How does a small protein grip a surface that mixes greasy side chains, charges and exposed backbone? It has to cover the hydrophobic patches while replacing the water that every buried polar group gives up. That is the problem posed by this site on an acetyltransferase from Nostocales.

Here is the target: MTIRTAILEDVKDIAEIHVKSWQKVYKCLIPQSYLNNLSISKREKSWQNILTNSQTHTIVQKIDDLVVGFANFGQTRDRDKDSKITGEITSIYINPEYWRKGLGTEFVEFIFKDMRNQQFTQITLWVLDTNQIARKFYEKMGFQPDGATKTDVRENFQIREIRYLINLI

And here is our starting binder, 87 residues long: GFDGLSPEDREQVERFRDTMEYKLPLQAKMDEDEQNGYPPPGREFAAYDLSEDELMALLAELERRMGPDDPIVRRYRAQIEVLLAAS

Every structure and binding effect here, however plausible, is computed rather than measured. Each mutant carries two substitutions in the binder, and we compare it with the working design, the best one so far.

## Positions 26 and 50

We begin with L26→M and L50→S. In helix 2, L26 rests against target L128 and I159. Loop residue L50 touches target K136 and F137, and its backbone hydrogen-bonds to R100.

Here's the takeaway: predicted binding deteriorates sharply. No reliable pose emerges. Serine may be too small and polar to cover F137, but methionine could share the blame.

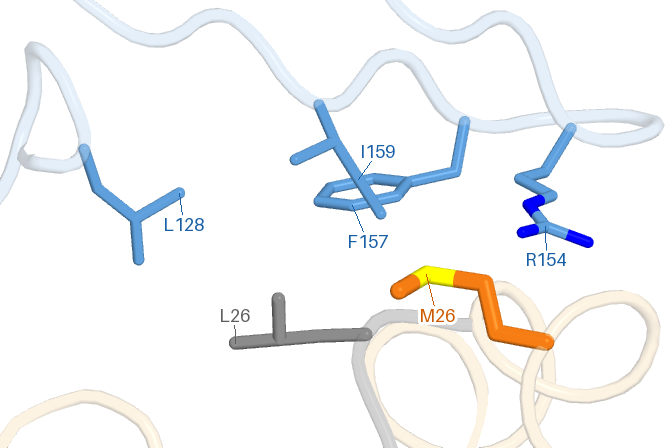
L26→M, laid onto the earlier design's pose near target L128, R154, F157 and I159, with the old side chain gray, the new one orange and target residues blue. The close-ups each come from a single predicted structure, whose polar contacts are dashed; a bond that most other predictions lack is treated as absent in the text.

## Positions 31 and 50

Now take D31→P and L50→I. D31, in helix 2, forms salt bridges with target K42 and R43, while L50 sits against K136 and F137.

As for this pair, the binder is predicted to end up binding worse, with no dependable placement. Proline removes the charge and tends to disrupt helices, and isoleucine's early branch may fit poorly.

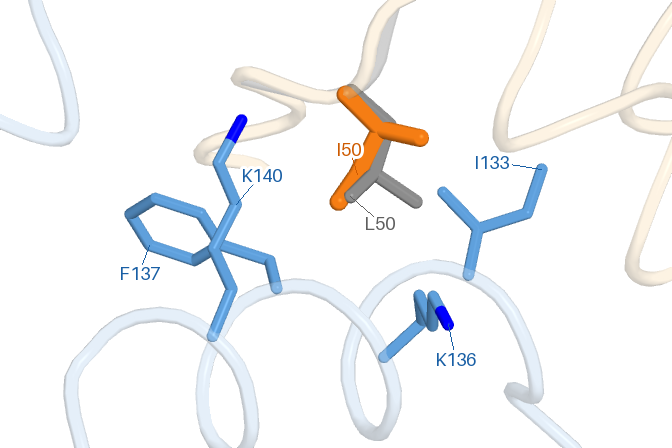
L50→I beside target I133, K136, F137 and K140.

## Positions 42 and 76

Next come G42→M and Y76→L. Loop residue G42 makes a backbone-to-backbone hydrogen bond with target T90. Y76, in helix 4, touches target Q132 and hydrogen-bonds to the backbone of T130 and Q132.

With these in place, the modelled binder outperforms the working design, so we keep both. M42 lies against target S91, and L76 against Q132 and I133. Added nonpolar contact probably outweighs tyrosine's lost hydrogen bonds, though we cannot divide the credit.

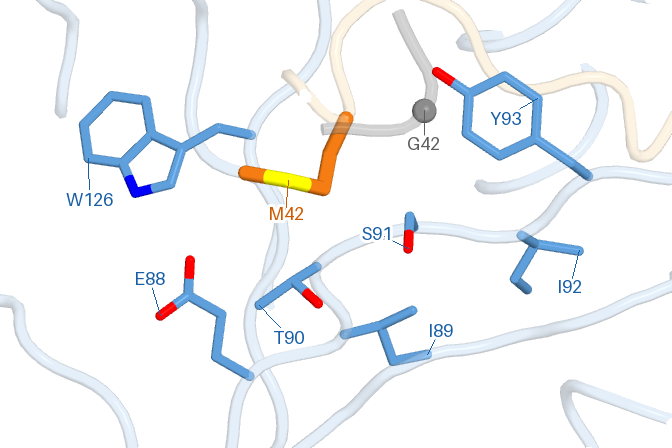
G42→M beside target E88 through Y93 and W126.

## Positions 30 and 49

Consider M30→E and D49→Y. M30, in helix 2, leans on target W22. Loop residue D49 hydrogen-bonds to the backbone of target G102, G104 and T105, and to the T105 side chain.

We try them, and computed binding drops steeply, leaving no trustworthy pose. A carboxylate suits backbone NH groups at the start of a helix, a job tyrosine probably cannot do. Putting a charge against tryptophan may also hurt.

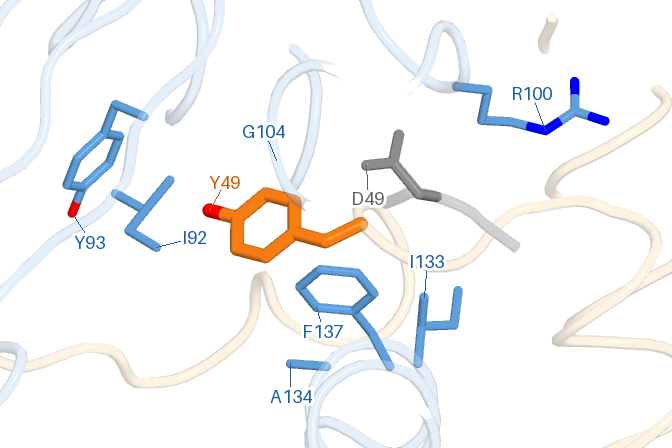
D49→Y, laid onto the earlier design's pose near target I92, Y93, R100, G104, I133, A134 and F137.

## Positions 38 and 54

Here we have Y38→V and E54→V. Loop residue Y38 contacts target R77, and E54, in helix 3, forms a salt bridge with target K140.

With these substitutions, predicted binding weakens greatly, and the binder's position is uncertain. Valine offers neither tyrosine's reach nor glutamate's charge, so either loss could matter.

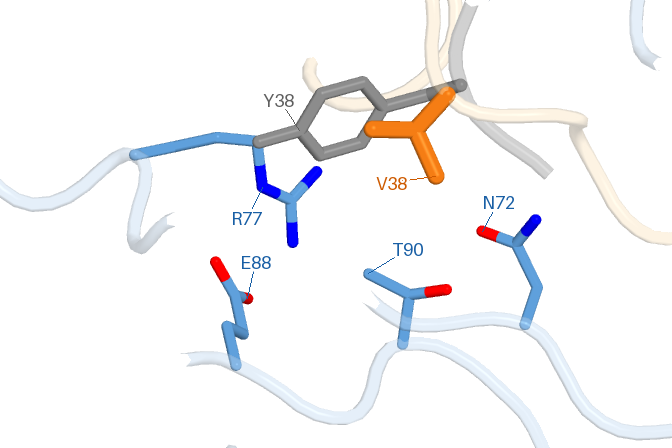
Y38→V near target N72, R77, E88 and T90.

## Positions 25 and 31

P25→A and D31→E both fall in helix 2. P25 only grazes target F157, while D31 pairs with target K42 and R43.

The takeaway is that predicted binding improves, and both carry forward. A25 settles against F157, as do binder F16 and E21, and E31 keeps the K42 salt bridge. Removing proline may let the helix seat better while the acid preserves charge complementarity.

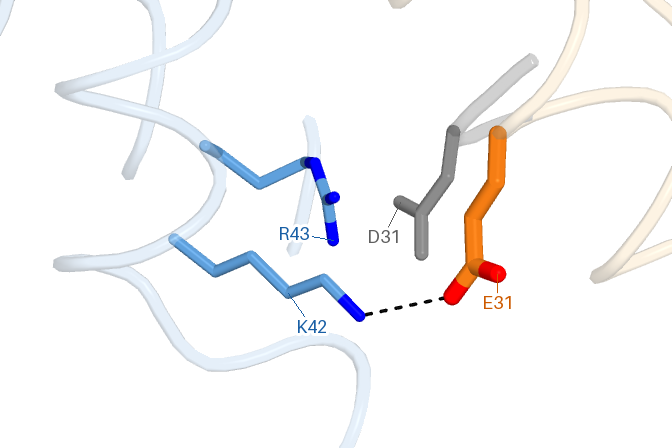
D31→E beside target K42 and R43.

## Positions 23 and 75

We turn to K23→N and R75→Q. K23, in helix 2, touches target L29 and I30 and hydrogen-bonds to the L29 backbone. R75, in helix 4, just brushes L29.

As for this mutant, it ends up binding better in the prediction and becomes the working design. N23 retains the hydrogen bond and contacts target Y26 and I30, while Q75 meets L29. Neutral amides plausibly suit this hydrophobic patch better than positive charges.

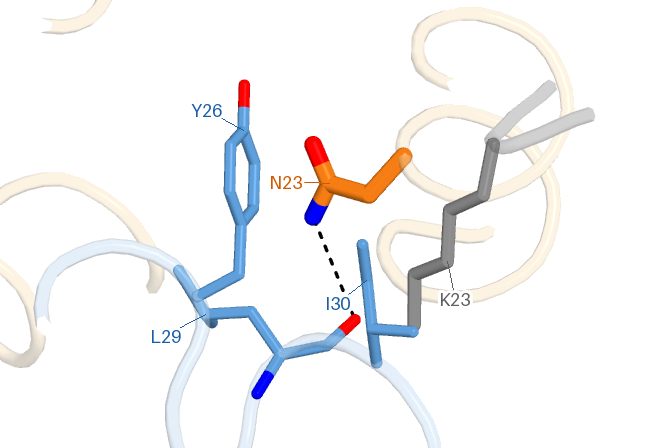
K23→N beside target Y26, L29 and I30.

## Positions 24 and 45

Now for L24→K and F45→G. L24, in helix 2, covers target I30, P31 and Y34. Loop residue F45 nestles among target S21, W22, V25, Y26 and Y93.

With both in place, the binder roughly matches the working design in predicted binding, and we keep neither. K24 finds no lasting partner, and G45 hardly reaches target I92 and Y93. New contacts elsewhere, including binder A47 with I92, don't clearly explain why losing so much packing costs so little.

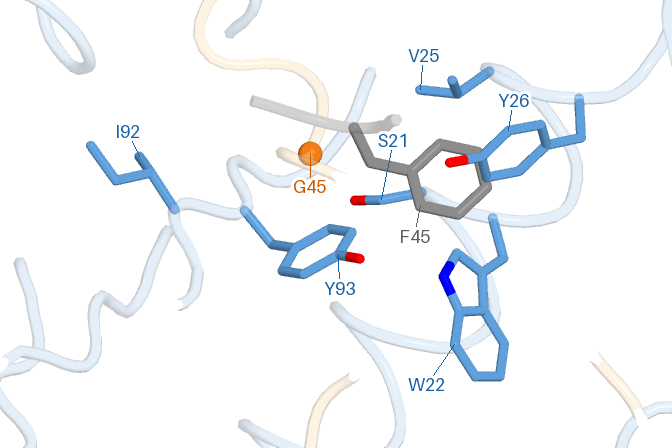
F45→G near target S21, W22, V25, Y26, I92 and Y93.

## Positions 21 and 84

This mutant combines E21→R and L84→Q. E21, in helix 2, skims target N156 and F157, and L84, in helix 4, skims target R100.

Trying them lowers modelled binding. R21 now lies against F157, and Q84 stays marginal. Elsewhere, binder E44 loses a hydrogen bond to target N131 and Q75 leaves L29, but other contacts form, so the cause is unclear.

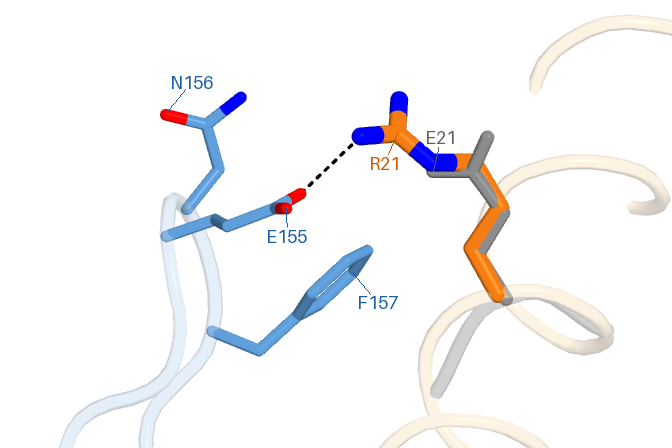
E21→R near target E155, N156 and F157.

## Positions 41 and 75

Next we look at P41→A and Q75→H. Loop residue P41 makes only glancing contact with target T90, and Q75 rests on target L29.

With these changes, binding is expected to weaken. A41 remains peripheral, while H75 leaves L29 and just grazes target T130. That lost contact may matter, or alanine may loosen a loop that proline stiffens.

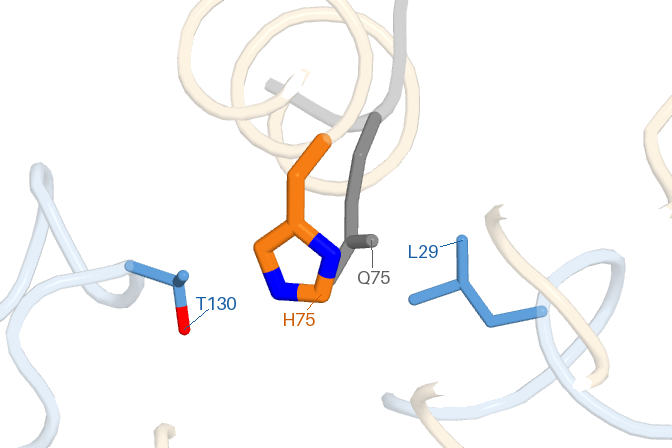
Q75→H near target L29 and T130.

## Positions 11 and 49

Take E11→Q and D49→S. E11, in helix 1, has no consistent partner, whereas D49 hydrogen-bonds into the target's G102 to T105 segment.

Here's what we learn: predicted binding deteriorates badly. Q11 still has no partner, and S49 keeps contact with target F137 but loses the hydrogen bonds. Alongside the tyrosine mutant, this suggests that the carboxylate matters, although neither mutant isolates it.

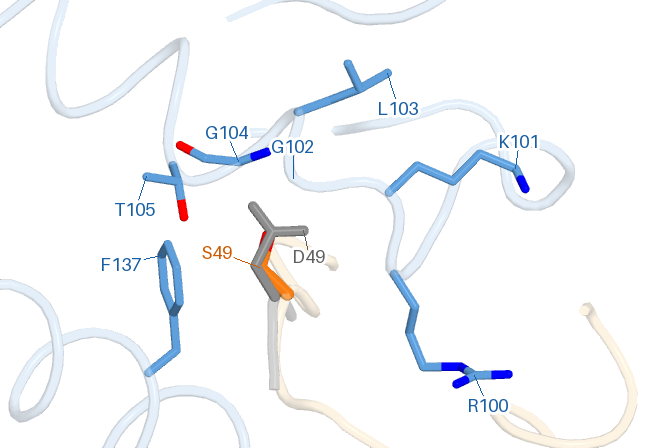
D49→S beside target R100 through T105 and F137.

## Positions 48 and 54

Now we pair Y48→F with E54→K. Loop residue Y48 hydrogen-bonds to target N131 and touches I133 and A134. E54 has its salt bridge to target K140.

As for these two, computed binding ends up far worse, without a credible pose. Phenylalanine lacks the hydroxyl, and lysine would face another positive charge. Lost attraction to K140 would also fit the earlier E54→V mutant.

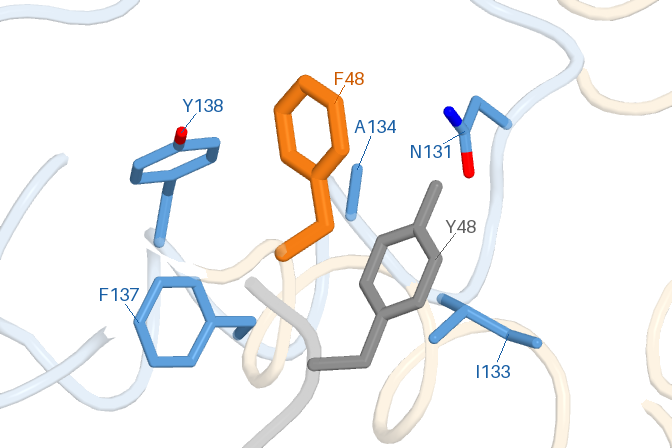
Y48→F near target N131, I133, A134, F137 and Y138.

## Positions 27 and 83

Consider Q27→M and L83→I. Q27, in helix 2, contacts target W22 and L38. L83, in helix 4, contacts target W99 and I133.

With these in place, the binder is predicted to outperform the working design, and we adopt both. M27 additionally reaches target Y26, I30 and Y34, and I83 adds R100. Flexible, nonpolar methionine probably fills this aromatic-rich pocket better than an amide, though isoleucine may contribute too.

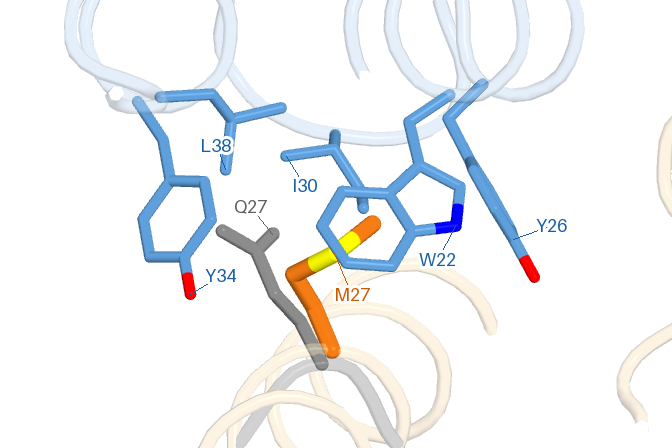
Q27→M among target W22, Y26, I30, Y34 and L38.

## Positions 38 and 48

Here are Y38→G and Y48→F. By now, Y38 hydrogen-bonds to target S54 and touches T56. Y48 contacts target V25, W99 and I133, with a backbone hydrogen bond to R100.

We try them, and modelled binding holds about steady, so the working design stays. G38 hardly touches the target, but binder P39 takes up T56, and F48 preserves tyrosine's contacts. This points toward position 54 in the earlier mutants that paired it with 38 or 48, although both tyrosines had different contacts then.

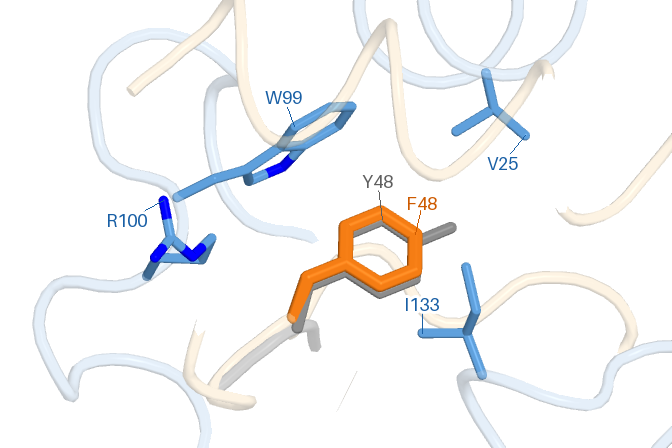
Y48→F beside target V25, W99, R100 and I133.

## Positions 55 and 83

Now take L55→M and I83→L. L55, in helix 3, touches target I133, while I83 touches target W99, R100 and I133.

With this pair, predicted binding weakens. M55 gains R100 as L83 loses it, and binder N23 loses its hydrogen bond to target L29. Isoleucine may fit better at 83, but methionine at 55 could equally be responsible.

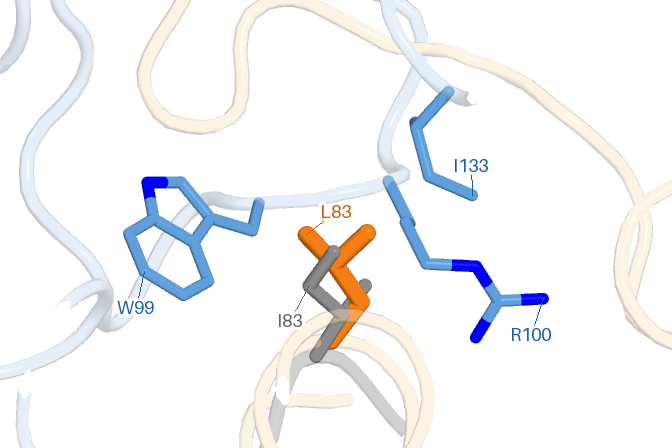
I83→L beside target W99, R100 and I133.

## What this target wants

The best design carries K23→N, P25→A, Q27→M, D31→E, G42→M, R75→Q, Y76→L and L83→I. It has a confidently modelled interface and is predicted to bind far better than the start.

Its sequence is: GFDGLSPEDREQVERFRDTMEYNLALMAKMEEDEQNGYPPPMREFAAYDLSEDELMALLAELERRMGPDDPIVRQLRAQIEVILAAS

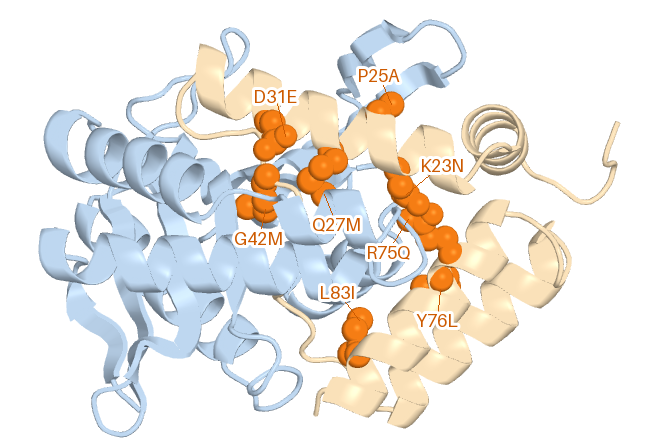
The final complex, with the target pale blue, the binder pale orange and side chains that differ from the start as orange spheres.

The predictions favor acids at three binder positions: aspartate at 49 for the target's G102 to T105 backbone, glutamate at 54 for K140, and glutamate at 31 near K42 and R43.

They also favor nonpolar side chains on the hydrophobic patches. Binder M27 and M30 cover target W22, L26 meets L128 and I159, M42 lies along I89 to S91, and L50 covers F137, while L76 and I83 flank I133. Near target L29, neutral amides at binder 23 and 75 fare well. The rings at binder 38 and 45, and the hydroxyl at 48, appear more negotiable.

The predictions argue against proline at 25 or 31, replacing D49 or L50, and removing or reversing the charge at 54. Because every substitution comes with a partner, each of these preferences remains an inference.